# Refining a nanobody against a RelE/ParE family toxin

The starting design is a 123-residue nanobody (VHH) whose three binding loops, the CDRs, rest against the helices and N-terminal strand of a bacterial RelE/ParE family toxin from a type II toxin-antitoxin system. Every structure here is predicted, and every change in binding is computed rather than measured.

Starting design: QLQLQESGPGLVKPSETLSLTCTVSGGSGEVQFGSWGWIRQPPGKGLEWIGHIYLADKTKYNPSLENRVTISVDTSKNQFSLKLSSVTAADTAVYYCARERNPYGRGPAFDVRGQGTLVTVSS

Target: MSRSLAFRRQARQEFDAAGDWYERERSGLGQAFLAEVERVLQRVVSNPEAFPEVLEGIRKAVIKRFPYCLYFRIRGEVIVVLAVFHSARNPAVWRTRK

Structure prediction before any mutation:
């Protein structure tokens, strides 16, 4: 049974900003980014424990074809997306998110 | 074979709230993913975009309606809904629920929609 999704506000802002940026760079690229993130999220909600834990309680999913990673926590029947983060950025920005 | 089906009352009194539900089934139609919207067609007029909800969370509404519109998702029932408050005769229309393929396009682009349901606003 798949869990439901919840985004922390900062993670939602990161996701939206990345999608908007890609779409401005090339028409259709933002849609491709969104589609890849959605594909990853479908896998996460179906089998979240298949993704490696990189900090206590925090798991990482790689967004293929884009230099982004998605970080999440399992809270019961909810997957909480903590960050949608460019691979080159300092991870300290999201490490304290709950 | 993604399928969308509108349901709700066909008659609504003026000043009340129009409430419709769209049930999503078939294919990979999980409502918490993707972009889901409402459109309407008043008698003798073209289609009017009402709004959408994206990834069960982010809403965008037609500015002419935004003060009266709420779109929401019920993931447990795989449904999304429309509430339009303070209706008048001008809100009489065929209402359609739909999936949007690209929320970044210059206007809403729907690739799958329901058959539509007539809602009449009358005393």
């Amino acid at each position: 049974m798949s869990r439901s999704l919840a985004f922390r506000r900062q993670a939602r802002q990161e996701f939206d900003a990345a999608g908007d940026w890609y779409e401005r760079e090339r028409s259709g690229l933002g849609q491709a980014f969104l589609a890849e993130v959605e594909r990853v999220l479908q896998r996460v909600v179906s089998n979240p424990e298949a993704f490696p834990e990189v900090l206590e309680g925090i798991r990482k999913a790689v967004i293929k074809r884009f230099p982004y990673c998605l970080y999440f926590r399992i809270r019961g029947e909810v997957i909480v997306v903590l960050a949608v983060f460019h691979s080159a950025r300092n991870p300290a920005v999201w490490r304290t998110r709950k | 074979q993604l399928q969308l089906q509108e349901s709700g009352p066909g008659l609504v009194k003026p000043s009340e709230t129009l409430s419709l539900t769209c049930t999503v089934s078939g294919g990979s139609g999980e409502v918490q993913f993707g972009s889901w919207g409402w459109i309407r067609q008043p008698p003798g007029k073209g289609l009017e975009w009402i709004g959408h909800i994206y990834l069960a969370d982010k809403t965008k509404y037609n500015p002419s309606l935004e003060n009266r519109v709420t779109i929401s998702v019920d993931t447990s029932k795989n449904q999304f809904s429309l509430k339009l408050s303070s209706v008048t005769a001008a809100d009489t229309a065929v209402y359609y629920c739909a999936r949007e393929r690209n929320p970044y396009g210059r206007g809403p682009a729907f690739d799958v929609r329901g058959q539509g349901t007539l809602v009449t606003v009358s005393s």

Numbering is sequential along each chain, with no antibody scheme. In CDR1, Q32 hydrogen-bonds to the backbone of target R3 and L5, and F33 lies against target L5, L41, Q42 and V45. In CDR2, Y54 and L55 meet target F15, while D57 and K58 form salt bridges with target R12 and D16, respectively. In CDR3, N102 hydrogen-bonds to target Q31, and Y104 rests on the helical surface around target G19 and G30. This design is the first current lead, and each step mutates whichever design holds that place.

Step 1. Binder Y104 lies against target G19, D20, E23, G30 and L34. What happens with Y104N? Result: The variant scores below the current lead and is set aside. It cannot be placed reliably on the target, so its contacts are unknown. Glycines leave room for a broad ring, and a small, polar asparagine probably cannot fill that space.

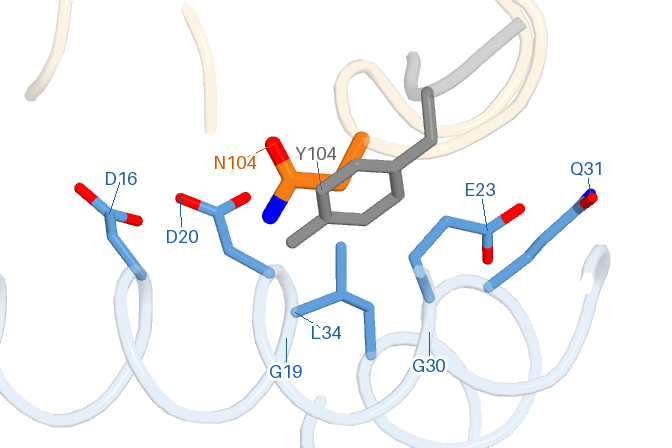
Y104N beside target G19, D20, E23, G30 and L34, with the old side chain gray, the new one orange and target residues blue. Throughout, dashed lines are the polar contacts of just the one model drawn; only those that persist from model to model count as bonds in the text.

Step 2. At the same site, around target G19 and G30, how does Y104F fare, keeping the ring without its hydroxyl? Result: Computed binding goes up, and Y104F is carried forward. F104 keeps the tyrosine's partners and adds target F15. Elsewhere, the backbone of binder G34 gains a hydrogen bond to target E38, while binder N102 loses its bond to target Q31. A wholly nonpolar ring may settle more easily beside the hydrophobic F15.

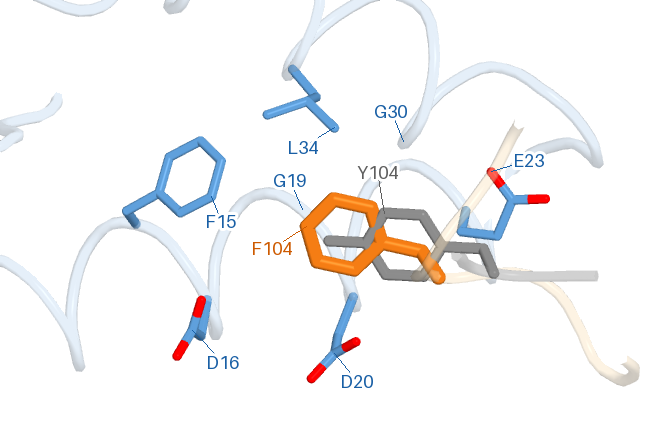
Y104F among target F15, G19, D20, E23, G30 and L34.

Step 3. Binder F104 now covers that patch, and its neighbor G105 only grazes target E23. What do F104N and G105N do together? Result: The pair is predicted to be very harmful and is dropped. No dependable binding arrangement emerges. Losing the ring probably contributes, as in step 1, but the share of G105N is unknown.

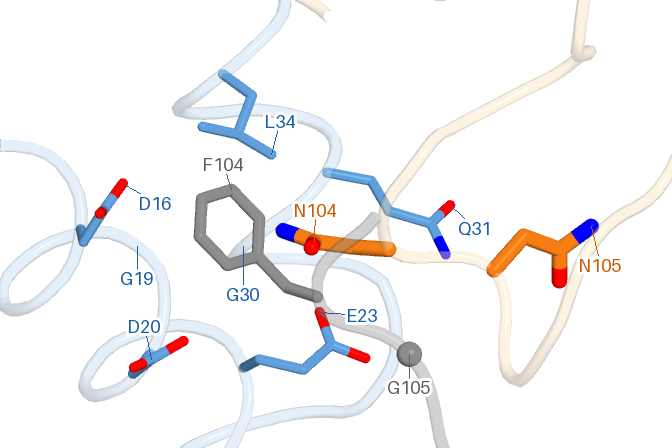
F104N and G105N near target G19, E23, G30 and L34.

Step 4. Binder R101 hydrogen-bonds to target Q31 through its own backbone. How does R101G compare? Result: It scores far below the current lead, so arginine stays. The variant's position on the target is uncertain. Glycine could make the same backbone bond, so the contacts do not explain the loss; its flexibility may unsettle CDR3.

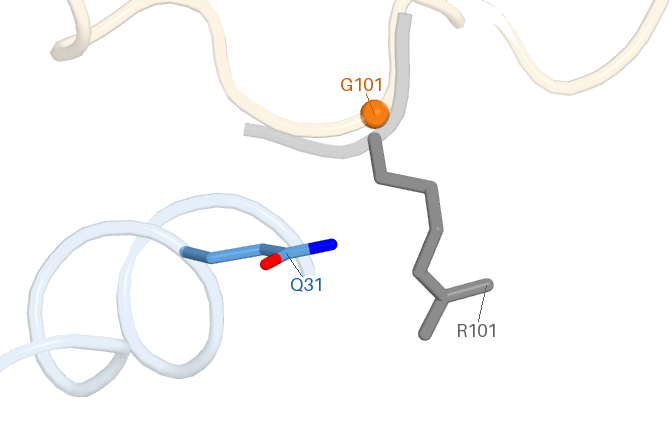
R101G next to target Q31.

Step 5. Binder Q32 bonds to the backbone of target R3 and L5, and binder F33 touches target L5, E38, L41, Q42 and V45. What follows from Q32E with F33T? Result: Computed binding goes down sharply, and neither is kept. The complex cannot be modelled with confidence. Threonine may cover too little of the hydrophobic patch, or glutamate may bring an unwelcome charge, and this step cannot separate the two.

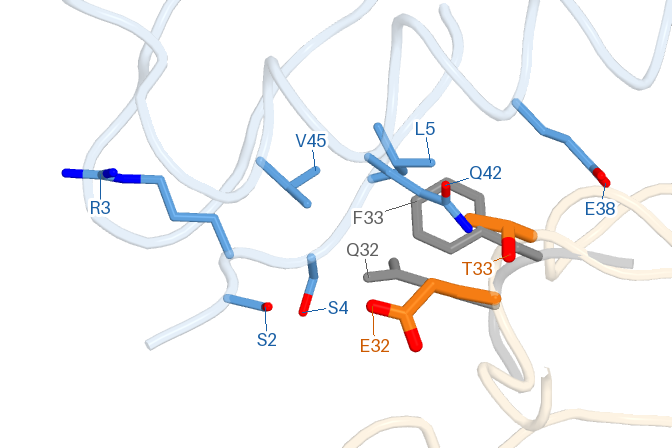
Q32E and F33T, laid onto the earlier design's pose, near target R3, L5, E38, Q42 and V45.

Step 6. Binder Q32 still bonds to target R3 and L5, while binder D57 forms a salt bridge with target R12. What about Q32L with D57E? Result: The combination is predicted to be severely damaging and is discarded. It has no reliable placement to inspect. Leucine cannot make glutamine's side-chain hydrogen bonds, and glutamate holds its charge farther out than aspartate, so either could be responsible.

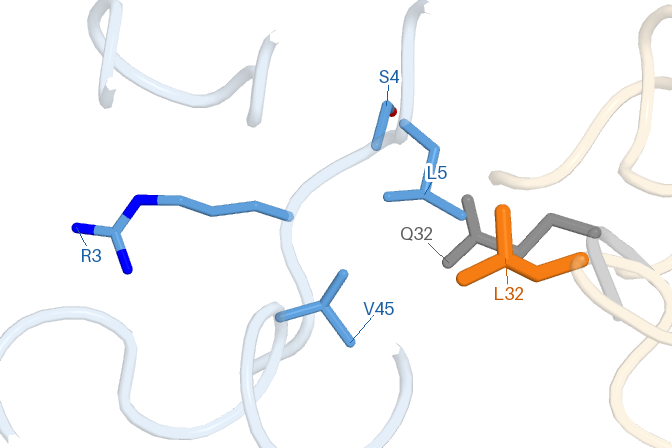
Q32L, laid onto the earlier design's pose, beside target R3, S4, L5 and V45.

Step 7. Binder L55 touches target F7, F15, L34 and L41, with its backbone bonded to target R12, and binder F104 sits by target F15, G19 and G30. How do L55F and F104Y fare? Result: They score far below the current lead, which stands. F55 contacts target L5, F7, F15, E38 and L41, without L34 or the bond to R12, and Y104 loses target F15. Hydrogen bonds to target D16, E23 and E38 also disappear. Reversing step 2 probably costs something, and the bulkier F55 may shift the fit as well.

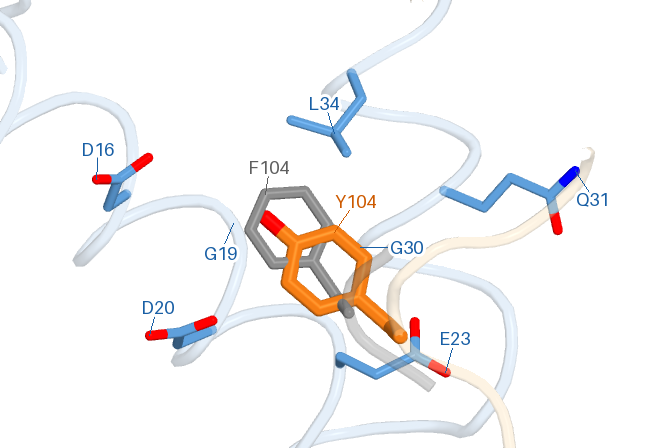
F104Y among target G19, D20, E23, G30 and L34.

Step 8. The backbone of binder G34 bonds to target E38, and binder K58 lies against target R12 and D16, forming a salt bridge with the latter. What do G34Y and K58N bring? Result: The pair is predicted to be harmless, scoring about level with the current lead, and is not adopted. Y34 keeps the backbone bond, while N58 touches only target R12. The salt bridge may be worth little, or new contacts, such as binder A56 with target L5, may offset its loss.

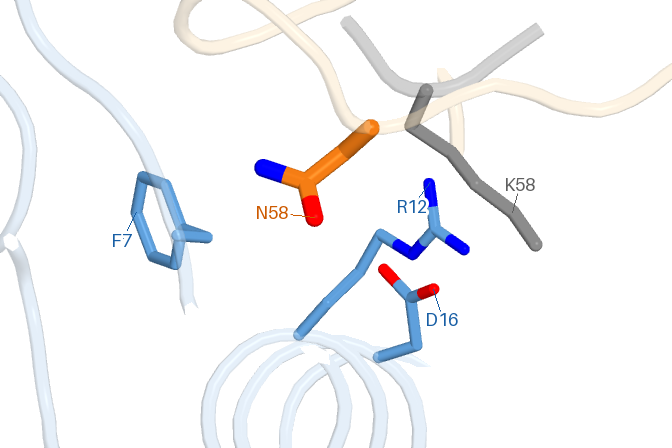
K58N beside target F7, R12 and D16.

Step 9. Binder D57 pairs with target R12, and the backbone of binder R101 bonds to target Q31. What happens with D57S and R101L? Result: Computed binding goes down, and both are left behind. L101 preserves the backbone bond, but S57 hardly reaches target R12. The missing salt bridge is a plausible cause, although an effect of L101 cannot be excluded.

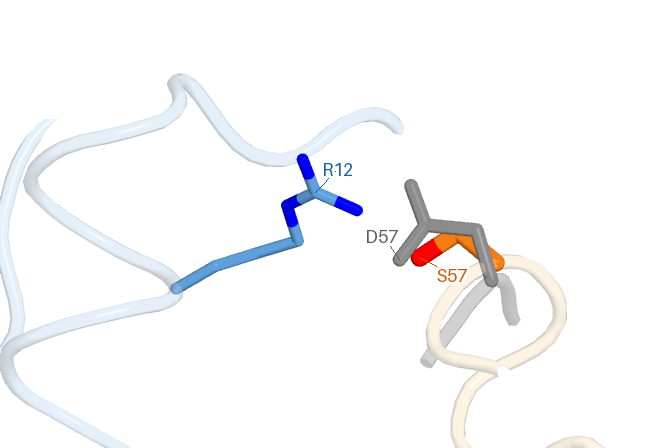
D57S next to target R12.

Step 10. Binder N102 hydrogen-bonds to target E23 and leans on target Q31, while binder G105 just brushes E23. How do N102L and G105Y compare? Result: They are predicted to be very harmful and are not kept. The variant finds no convincing position on the target. Leucine removes a polar partner for target E23, and tyrosine may crowd the loop, so either or both could matter.

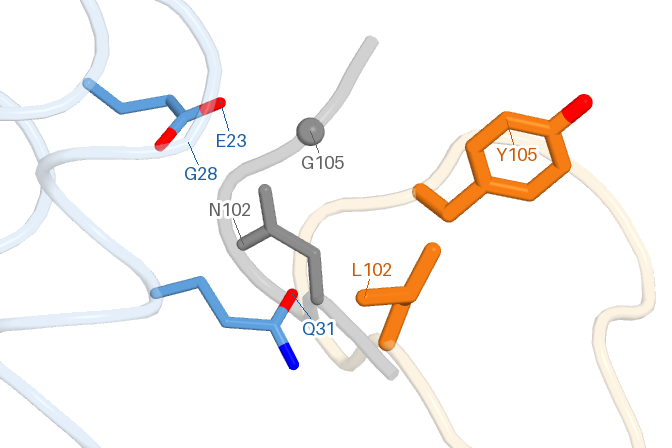
N102L and G105Y near target E23, G28 and Q31.

Step 11. Binder K58 touches target R12 and pairs with target D16, whereas binder P108 has no lasting target contact. What do K58L and P108L do? Result: The variant scores above the current lead and replaces it. L58 gives up the salt bridge and nestles against target F7, R12 and F15, and binder D57 gains a hydrogen bond to the backbone of target F7. L108 makes no consistent contact either. Covering the target's aromatic rings is the likelier explanation, though this step does not isolate it.

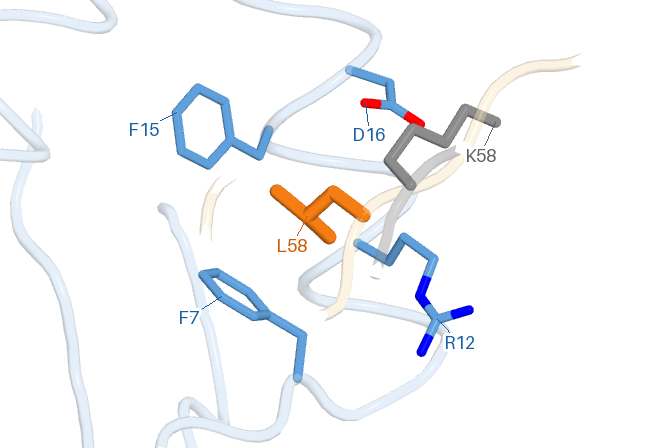
K58L among target F7, R12, F15 and D16.

Step 12. Binder Q32 retains its hydrogen bonds to the backbone of target R3 and L5. How does Q32L fare alone? Result: It is predicted to be advantageous and joins the current lead. L32 rests against target S4, L5 and V45, suggesting that nonpolar packing is worth more here than the lost bonds. This points toward D57E as the trouble in step 6, although the surrounding design has since changed.

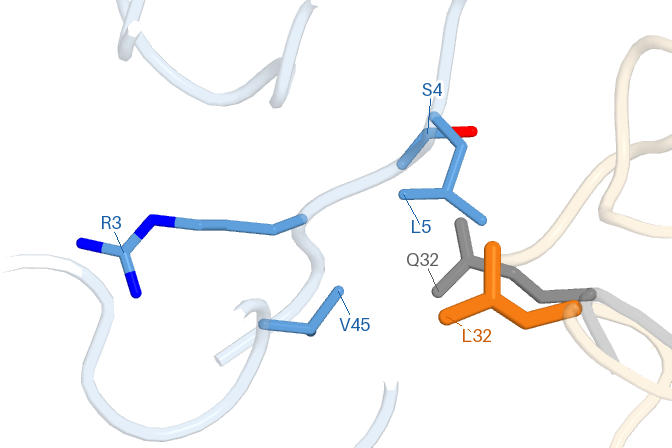
Q32L beside target R3, S4, L5 and V45.

Step 13. Binder Y54 now touches target F15 and hydrogen-bonds to target D16, and binder R101 keeps its backbone bond to target Q31. What follows from Y54L with R101K? Result: Computed binding goes up, and both mutations are carried forward. L54 contacts target F15 and L34, while K101 makes the same bond as arginine. Leucine may suit this hydrophobic spot better, but the gain belongs to the pair.

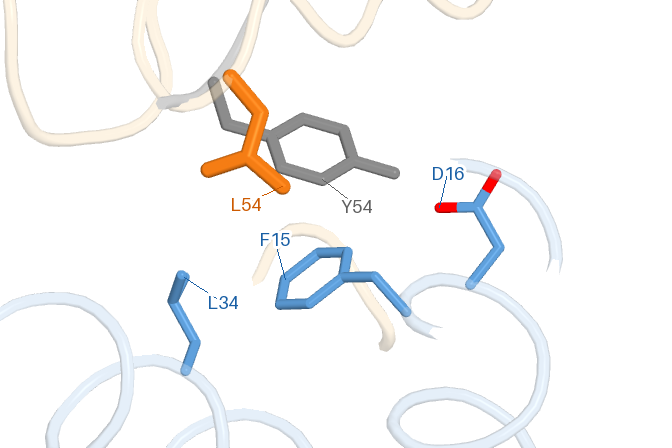
Y54L near target F15, D16 and L34.

Step 14. Binder L58 sits against target F7, R12 and F15. What happens when L58K puts the lysine back? Result: The variant scores far below the current lead, so leucine stays. K58 recovers the salt bridge with target D16 but loses target F7 and F15. With binder L108 unchanged, this isolates position 58 and suggests that covering those rings outweighs the charge pair.

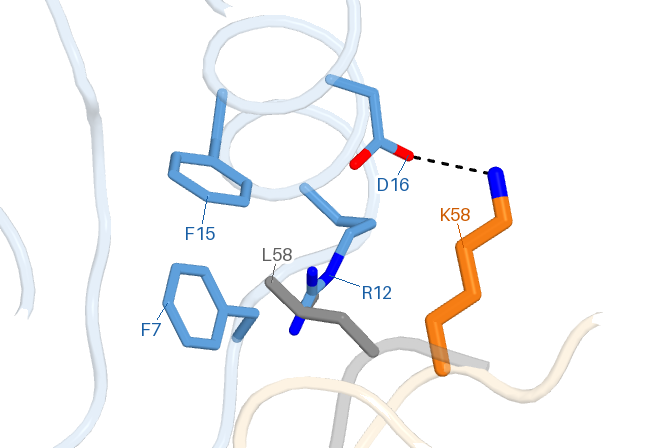
L58K among target F7, R12, F15 and D16.

Step 15. Binder L55 contacts target F7, L34 and L41, with target E38 nearby. How does L55R fare? Result: It is predicted to be severely damaging and is dropped. No trustworthy complex emerges. Arginine could in principle pair with E38, but forcing a long, charged side chain among hydrophobic residues probably costs much more.

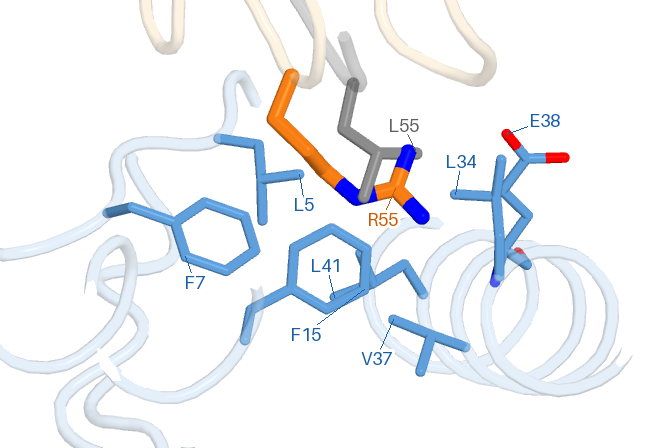
L55R near target F7, F15, L34, E38 and L41.

Step 16. Binder K101 reaches target Q31 through a backbone hydrogen bond. What does K101S do? Result: It is predicted to be tolerated, with about the same computed binding, and the current lead keeps lysine. S101 makes the same bond, as arginine and leucine do. Side-chain length and charge seem to matter little, which supports the idea that glycine's problem in step 4 is flexibility.

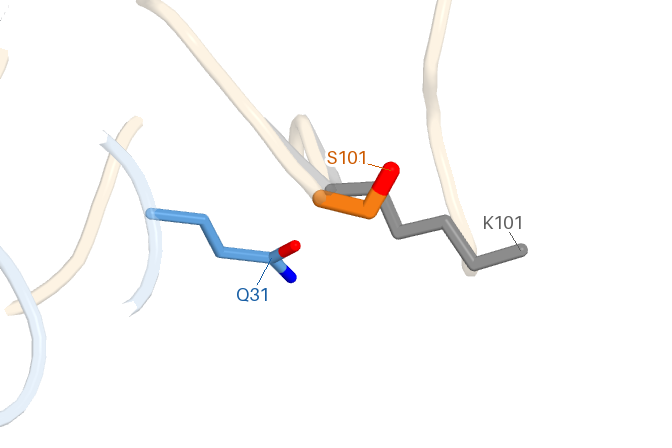
K101S next to target Q31.

Step 17. Binder L58 still touches target F7, R12 and F15. What about L58A, a smaller nonpolar residue? Result: Computed binding goes down steeply, and leucine is retained. A58 reaches only target R12. Alanine and lysine both lose target F7 and F15, so the advantage apparently requires a nonpolar side chain long enough to meet them.

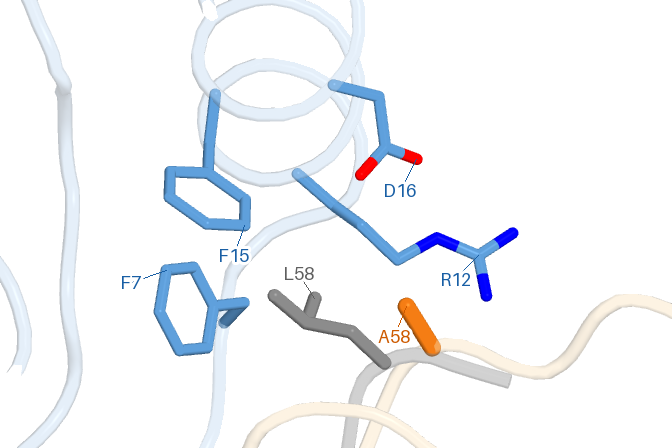
L58A among target F7, R12, F15 and D16.

Step 18. Binder F33 lies on target E38, L41, Q42 and V45. What changes when F33Y adds a hydroxyl? Result: The variant scores about level with the current lead and is not adopted. Y33 keeps target L41 and Q42 but loses E38 and V45, while binder L55 picks up target F15. Either aromatic ring seems adequate here.

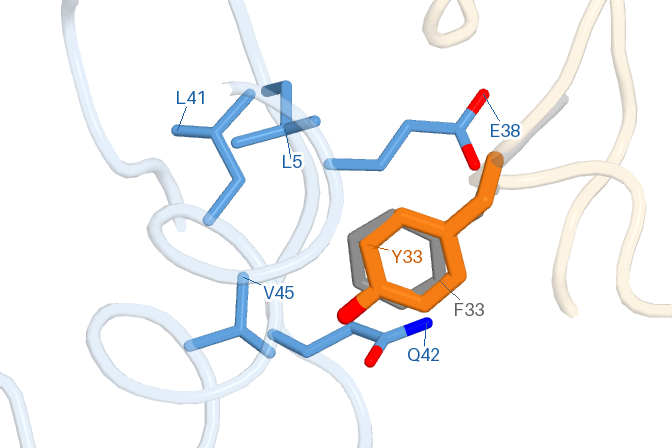
F33Y beside target L5, E38, L41, Q42 and V45.

The best design overall is the one from step 13, which scores far above the start and has a confidently predicted interface. It carries Q32L, Y54L, K58L, R101K, Y104F and P108L.

Final design: QLQLQESGPGLVKPSETLSLTCTVSGGSGEVLFGSWGWIRQPPGKGLEWIGHILLADLTKYNPSLENRVTISVDTSKNQFSLKLSSVTAADTAVYYCAREKNPFGRGLAFDVRGQGTLVTVSS

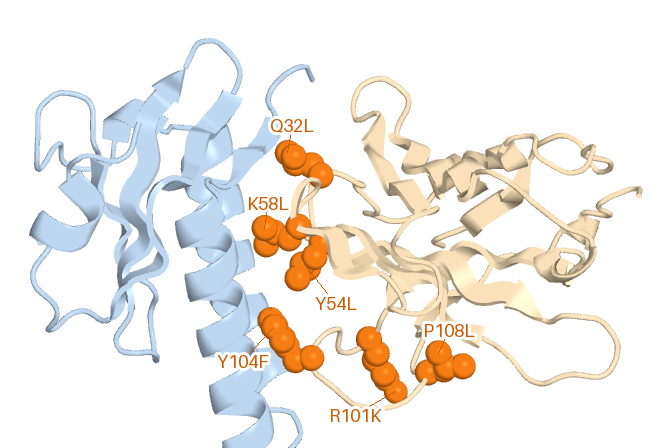
The final complex, with the target pale blue, the binder pale orange and side chains that differ from the start as orange spheres.

What does this target want from a binder? The predictions favor nonpolar coverage of target F7, F15, L34 and L41, supplied by leucines at binder positions 54, 55 and 58, with the clearest evidence at 58. They also favor leucine at binder 32 against target L5 and V45, phenylalanine or tyrosine at 33, and phenylalanine at 104 over target G19 and G30.

Around that core, the favored design keeps binder D57 paired with target R12 and binder N102 bonded to target E23, though neither is tested alone. Binder positions 34 and 101 bond through their backbones and appear less particular about side chains. The predictions argue against glycine at 101, arginine at 55, lysine or alanine at 58, and asparagine at 104. Where a binder side chain can reach this target's hydrophobic surface, they tend to favor packing against it, even at the price of a hydrogen bond or salt bridge.